Variants of a minibinder against ribosome-binding factor A

The target was ribosome-binding factor A from the Terrabacteria group.

Target sequence: MSVKNERIEKNIVRELSNILLMEAQNVLLKYVSVTKVKVATDLSIATVWYTIMGDDSEVLATKKALEEAKGYLRTELAQRLDLRKTPELRFKHDESLEYGNRIEKILEEIKKD

Starting binder sequence: HHLTKRERYLIKLLRLYRELKKIQKQMNKAVEEKAKYPEKAKYYLRILQKLFEKRLRVILEFTEVYKKLQ

Folding the sequences together gives this model.
Amino acid sequence: MSVKNERIEKNIVRELSNILLMEAQNVLLKYVSVTKVKVATDLSIATVWYTIMGDDSEVLATKKALEEAKGYLRTELAQRLDLRKTPELRFKHDESLEYGNRIEKILEEIKKD
Amino acid sequence: HHLTKRERYLIKLLRLYRELKKIQKQMNKAVEEKAKYPEKAKYYLRILQKLFEKRLRVILEFTEVYKKLQ
């Protein structure tokens, strides 16, 4: 595992997260949290793991918004990284937060009675 | 009352999830206030940076606990 790639991966997490929170026009993207980035050895592809805070309909809409913003995000990322070539972005959804939402809804249903 | 290991992880997962909701609410408010008061943008950006770092830490802990429940 290359120390250079780990540094690049951390830089992508930081910069992409800033873009999603501060720069993106679609307000849904502020609910996206980037948790991990893995880059291919040749830096051709960056796989971006993310989570979404929201209910099922909000998660679906936000996933669509993220995929639609892919080109924009890569362009913004290229301006912020000091790399010869900016990797292609591939997004992978981490569904773990949806489990937390389900548990909380079950507990709210129990409290109603 | 004797909680199982699984029950302790579920309680922790729920606590972390609720913390994430609180952080997101605070971030939404700060974004809203930043737009409303552009003369205070530097102040709100500092708040947002701190909240972002906290959110990332809590999400990573949530993910670790979630893995232990699988």

All structures and binding effects described here were computed, and none was measured.

The first variant introduced Asn28Gln/Leu45Arg into the starting binder, which served as the initial reference. Asn28 had formed a hydrogen bond with target Tyr31, and Leu45 had rested against target Met22. Computed binding stayed about level, and neither mutation was kept. Both new side chains only grazed those partners, suggesting that the original contacts contributed little.

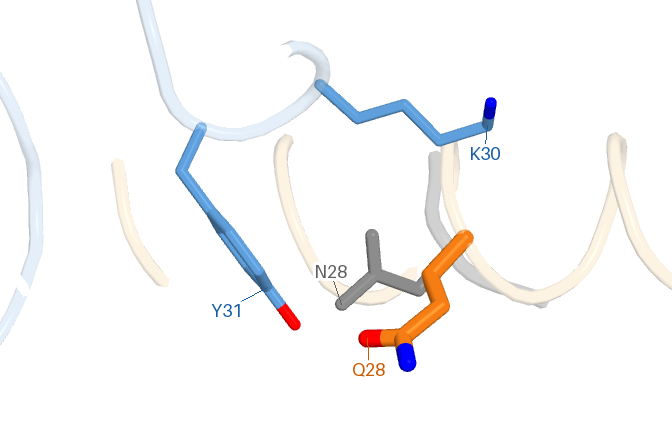
Asn28Gln beside target Lys30 and Tyr31, with the old side chain gray, the new one orange and target residues blue. Here and below, any dashes link polar atoms that lie close in one sampled model; the discussion ignores those that don't recur across predictions.

Gln24Val replaced a glutamine in the binder's first helix that lay against target Tyr31. Predicted binding was essentially unchanged, as was the reference. Valine still met the tyrosine, and binder Arg55 gained packing against target Ser33. A small nonpolar side chain apparently sufficed here.

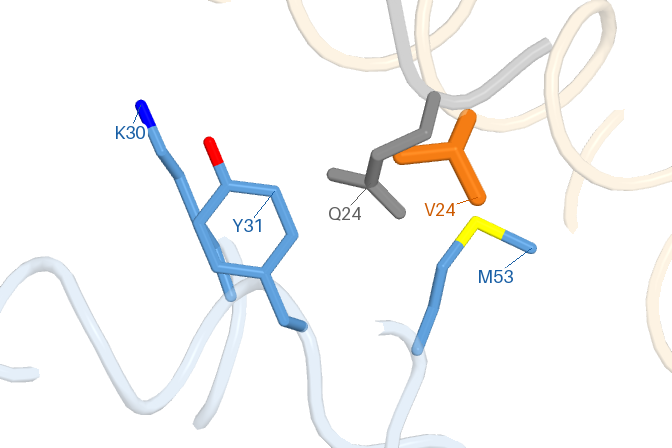
Gln24Val near target Lys30, Tyr31 and Met53.

Tyr17His/Leu20Ile also altered the first helix. Tyr17 had contacted target Met53, Leu97, Gly100, Asn101 and Glu104, with a hydrogen bond to Asn101, while Leu20 had touched Met53. Computed binding went up, and this variant became the reference. Ile20 stayed on Met53, and His17 kept the Asn101 bond while adding bonds to the backbone of Leu97 and Asn101. The compact, polar ring may have suited this target helix better, although neither mutation was tested alone.

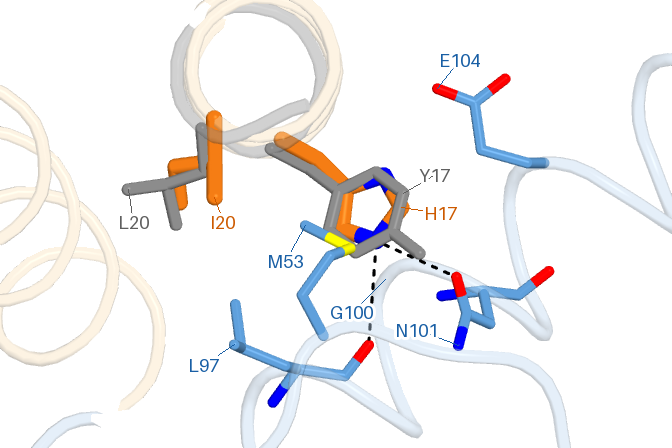
Tyr17His/Leu20Ile with target Met53, Leu97, Gly100, Asn101 and Glu104.

Leu45Asn, in the binder's second helix, put an amide where leucine had touched target Met22. There was no appreciable predicted gain or loss, so the reference stood. Asparagine maintained the contact, which apparently did not require a hydrophobic residue.

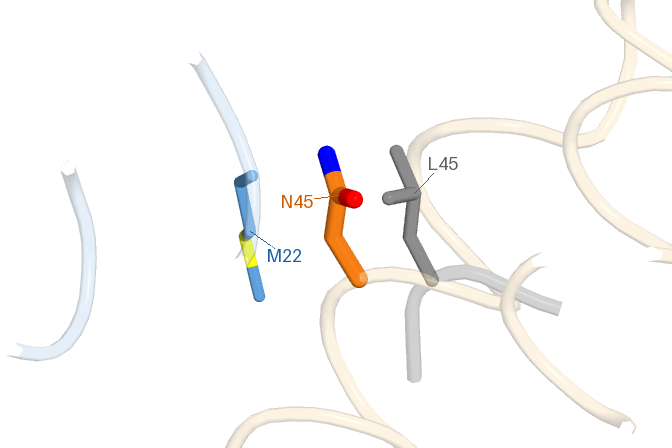
Leu45Asn beside target Met22.

Leu48Phe/Arg55Lys changed a leucine that only brushed target Leu21 and an arginine that hydrogen-bonded to target Ser33 and the Lys30 backbone. The variant was predicted to bind more weakly and was dropped. Phe48 lay against target Leu21 and Met22, but Lys55 retained only the Ser33 bond. Lysine bridges separate acceptors less readily than arginine's broad guanidinium group, a cost that may have outweighed the added packing.

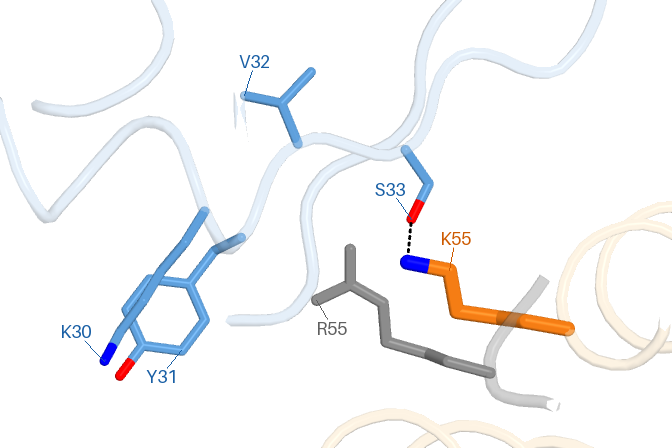
Arg55Lys with target Lys30, Tyr31, Val32 and Ser33.

Phe62Tyr added a hydroxyl to a second-helix ring that sat against target Ser96 and Leu97. The mutation was predicted to strengthen binding and was carried forward. Tyr62 preserved the packing and hydrogen-bonded to the backbone of target Ser96 and Gly100. These bonds probably explained the gain, which came even though binder Leu14 lost contact with target Leu107.

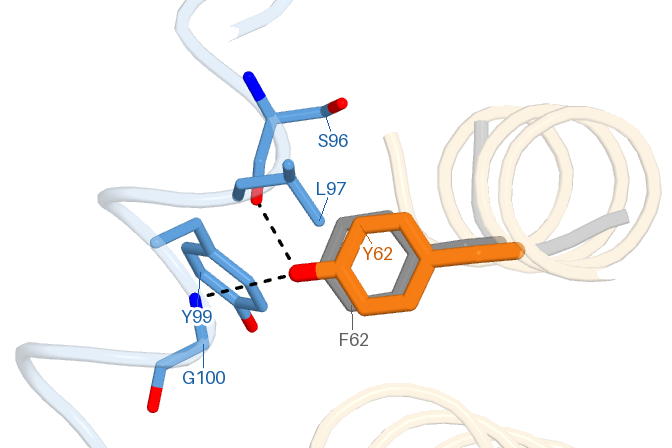
Phe62Tyr with target Ser96, Leu97, Tyr99 and Gly100.

In the new reference, Arg55 bonded to target Ser33 and the backbone of Lys30 and Val32, and Tyr66 leaned on target Ser96 and Tyr99. Arg55Ala/Tyr66Gln replaced both. The predicted loss was large, and the pair was discarded. The binder could not be placed reliably, leaving its contacts unknown. Removing a polar anchor together with an aromatic surface was a plausible cause.

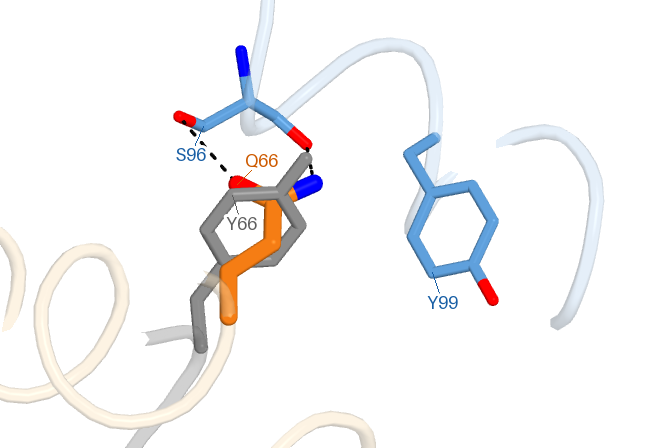
Tyr66Gln with target Ser96 and Tyr99.

Arg18Phe/Phe52His exchanged an arginine that formed a salt bridge with target Glu104 and a phenylalanine that covered target Ser17 and Leu21. Computed binding went down, and the reference was retained. Both new rings met the same partners, but the Arg18 salt bridge and the backbone bonds of binder His17 disappeared. A new bridge from binder Lys21 to Glu104, among other adjustments, apparently did not compensate.

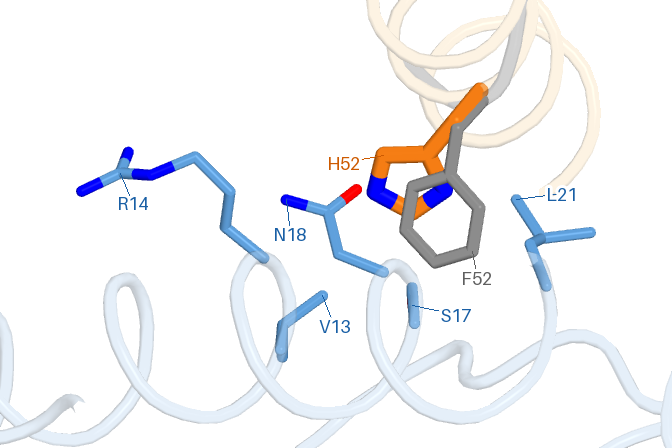
Phe52His near target Ser17, Asn18 and Leu21, with the old binder laid onto the new pose.

Leu10Ile/His17Ser involved a leucine at the fringe of target Tyr99 and Ile103, and the histidine bonded to target Leu97 and Asn101. This was a far poorer predicted binder and was set aside. Ile10 settled against Ile103, whereas Ser17 scarcely reached Asn101, and binder Arg55 lost its bond to target Val32. Serine was probably too short to replace the histidine ring, although its effect was not isolated.

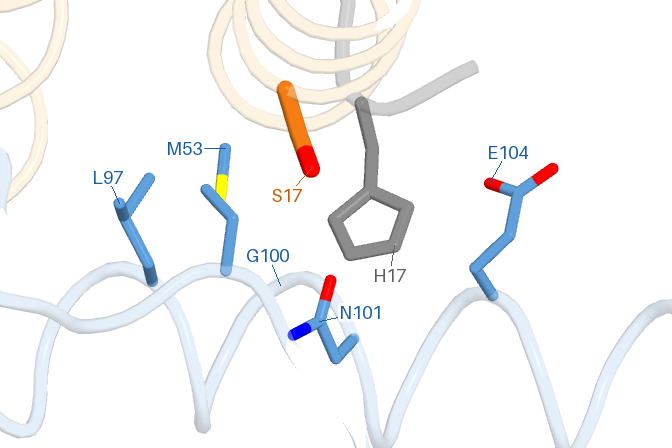
His17Ser with target Met53, Leu97, Gly100 and Asn101.

Leu10Gln/Tyr62Ile changed the same peripheral leucine along with the tyrosine bonded to the backbone of target Ser96 and Gly100. Computed binding went down sharply, and neither mutation was kept. No dependable bound arrangement emerged to explain the result, although isoleucine lacks both the ring and the hydroxyl that Tyr62 had used.

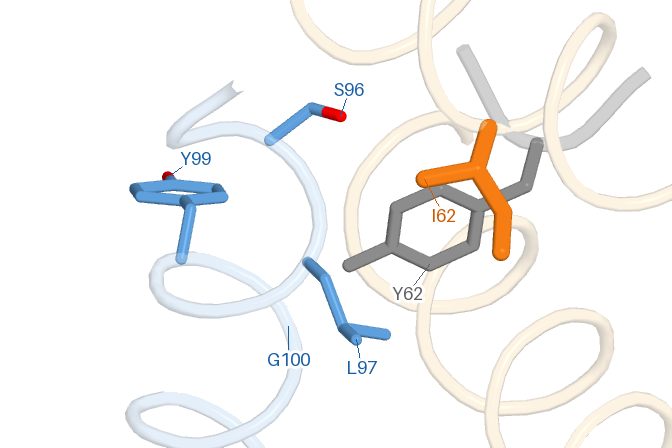
Tyr62Ile with target Ser96, Leu97, Tyr99 and Gly100.

Phe52Gly/Thr63Met removed the ring lying on target Ser17 and Leu21 and lengthened a residue that skirted target Asp94 and Ser96. The variant was predicted to bind more tightly and became the reference. Gly52 made only a glancing contact with Leu21, while Met63 reached Thr35 on a target strand. Packing by the flexible methionine may have supplied the gain, but the two mutations were not separated.

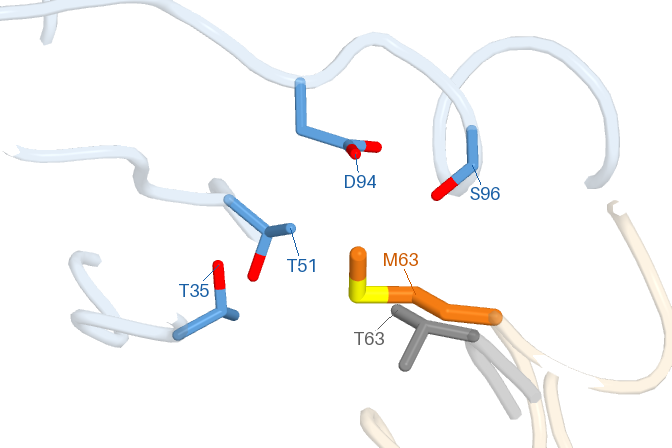
Thr63Met with target Thr35, Thr51, Asp94 and Ser96.

Leu60Val/Tyr62Phe shortened a leucine that grazed target Thr35 and removed the hydroxyl bonded to target Ser96 and Gly100. A predicted loss followed, leaving the reference in place. Val60 had no consistent partner, and Phe62 kept its packing without the backbone bonds. Together with the earlier single mutation at position 62, this pointed to the missing hydroxyl.

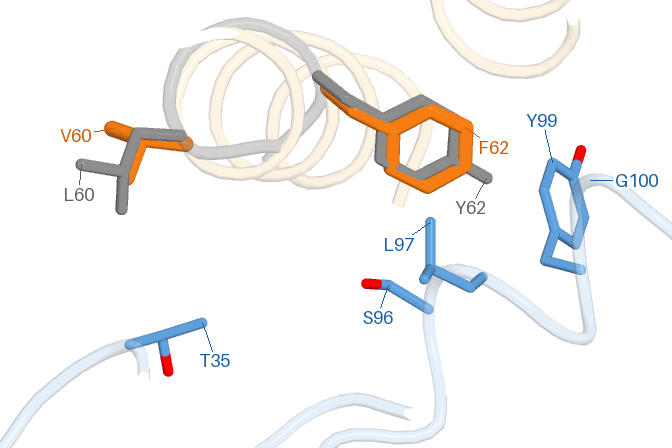
Leu60Val/Tyr62Phe with target Thr35, Ser96, Leu97 and Gly100.

Met27Ile/Leu45Asn altered residues that touched target Leu21 and Met22, respectively. The result was a better predicted binder, and both mutations were carried forward. Asn45 stayed on Met22, and Ile27 only brushed target Leu21 and Lys30. Elsewhere, binder Gln24 and Lys34 gained hydrogen bonds to the backbone of target Lys30 and Met22, respectively, and binder Asn28 met Lys30. Since Leu45Asn alone had been neutral in an earlier reference, Ile27 may have helped its neighbors settle against the target.

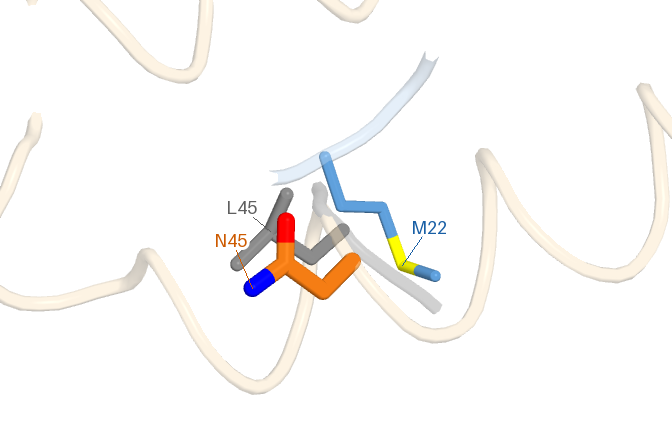
Leu45Asn next to target Met22.

Gln24Ile/Asn45Trp made two polar positions hydrophobic. Gln24 had bonded to the target's Lys30 backbone and touched Tyr31 and Met53, while Asn45 had touched target Met22. The pair was predicted to weaken binding and was not kept. Both new residues maintained the packing, but isoleucine could not form the hydrogen bond, and binder His17 and Asn28 also lost contacts. Added bulk apparently did not repay these losses.

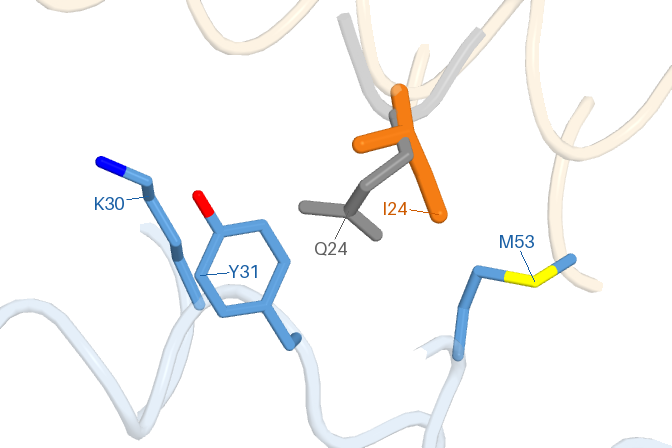
Gln24Ile with target Lys30, Tyr31 and Met53.

His17Phe/Tyr62Thr replaced both residues that bonded to the target's helical backbone between Ser96 and Asn101. Computed binding went down, and the reference stood. Phe17 contacted target Leu97, Gly100 and Glu104, and Thr62 touched Leu97, but neither formed hydrogen bonds there. Binder Ile59 and Met63 gained packing, which seemed an inadequate substitute.

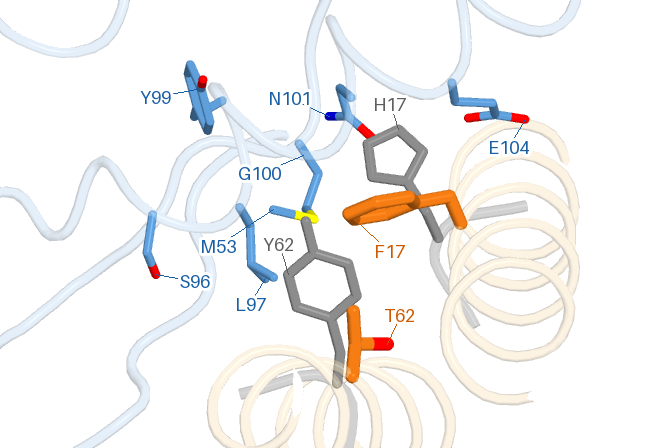
His17Phe/Tyr62Thr with target Ser96, Leu97, Gly100, Asn101 and Glu104.

Arg18Trp/Tyr62His changed the arginine paired with target Glu104 and the tyrosine bonded to target Ser96 and Gly100. Predicted to bind more weakly, the variant was dropped. Trp18 offered Glu104 a hydrogen bond in place of a salt bridge, His62 merely touched target Leu97, and binder His17 lost its backbone bonds. Histidine at position 62 probably lacked the reach of tyrosine, although either mutation could have contributed.

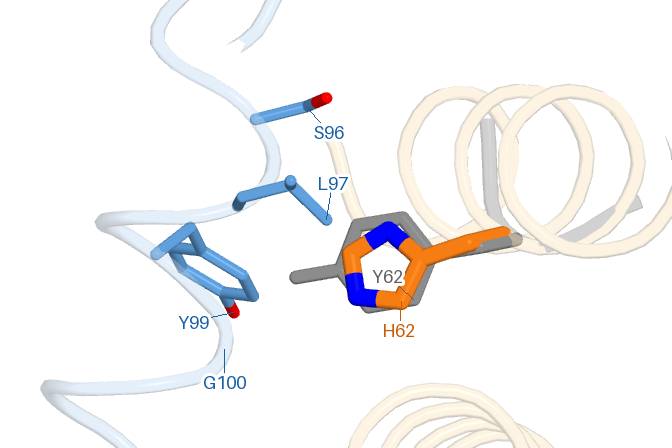
Tyr62His with target Ser96, Leu97, Tyr99 and Gly100.

His17Trp/Arg18Thr enlarged the ring bonded to target Leu97 and Asn101 and shortened the partner of target Glu104. This brought a predicted loss, and the reference was retained. Trp17 packed broadly and kept the Leu97 backbone bond, but made none to Asn101, while Thr18 had no lasting contact. The lost polar interactions likely mattered, even though binder Lys21 took up a salt bridge with Glu104.

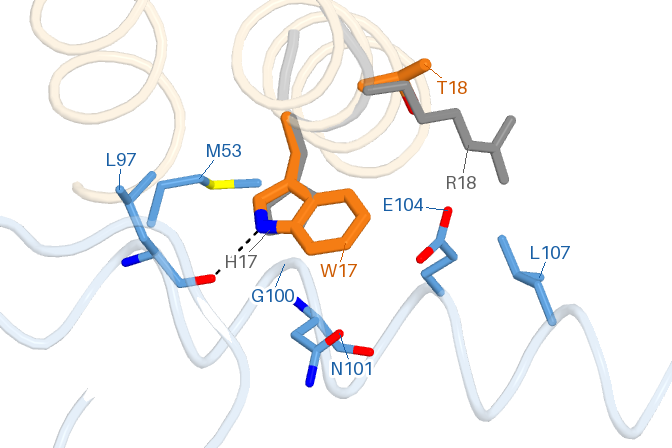
His17Trp/Arg18Thr with target Met53, Leu97, Asn101 and Glu104.

Lys21Leu/Tyr62Ile replaced a lysine resting on target Met53 and the tyrosine that engaged target Ser96, Leu97 and Gly100. Computed binding went down steeply, and the pair was discarded. The binder shifted, leaving Leu21 only loosely near target Thr51, Met53 and Leu97, and Ile62 grazing target Thr35. Binder His17 left Leu97 and bonded to target Asp94. Both variants containing Ile62 suffered large predicted losses, suggesting that tyrosine helped position the binder, though each carried a second mutation.

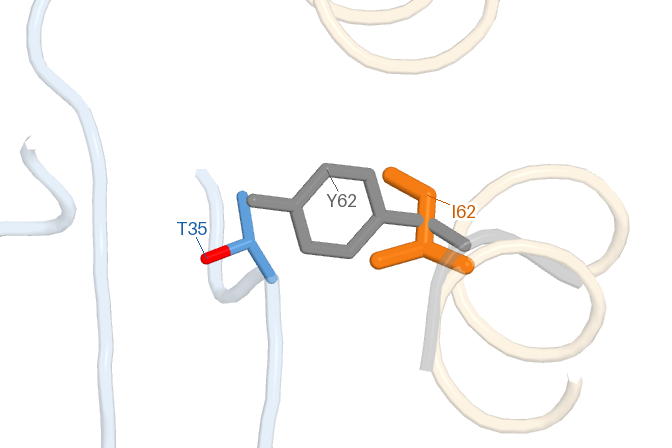
Tyr62Ile near target Thr35, with the old binder laid onto the new pose.

The best design overall carried Tyr17His/Leu20Ile/Met27Ile/Leu45Asn/Phe52Gly/Phe62Tyr/Thr63Met and was predicted to bind far more tightly than the starting binder.

Final binder sequence: HHLTKRERYLIKLLRLHREIKKIQKQINKAVEEKAKYPEKAKYYNRILQKLGEKRLRVILEYMEVYKKLQ

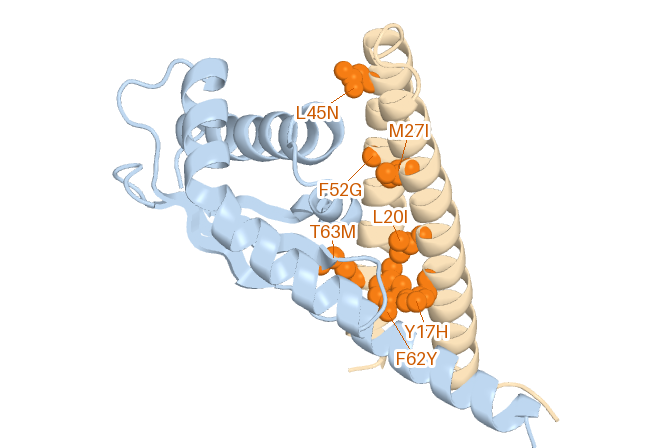
The final complex, with the target pale blue, the binder pale orange and side chains that differ from the start as orange spheres.

The predictions favored a binder whose side chains hydrogen-bonded to the target's backbone while packing closely around those bonds. On the target helix spanning Ser96 to Glu104, this meant tyrosine at binder position 62, the best-isolated preference, with histidine at 17 and arginine at 18 to pair with Glu104. Along target Lys30 to Ser33, it meant arginine at binder position 55 and, once its backbone bond had formed, glutamine at 24. Nonpolar support came from binder Leu13 and Tyr66 on target Tyr99, Ile20 on target Met53, and Met63 on target Thr35. Binder Ile27 accompanied a predicted gain despite little direct contact, position 45 tolerated polar residues, and position 52 did not need its ring.

The changes to avoid, judging mostly from paired mutations, were those that traded a well-placed hydrogen bond or salt bridge for hydrophobic bulk, or shortened a side chain until it no longer reached its partner, particularly at binder positions 17, 18, 55 and 62.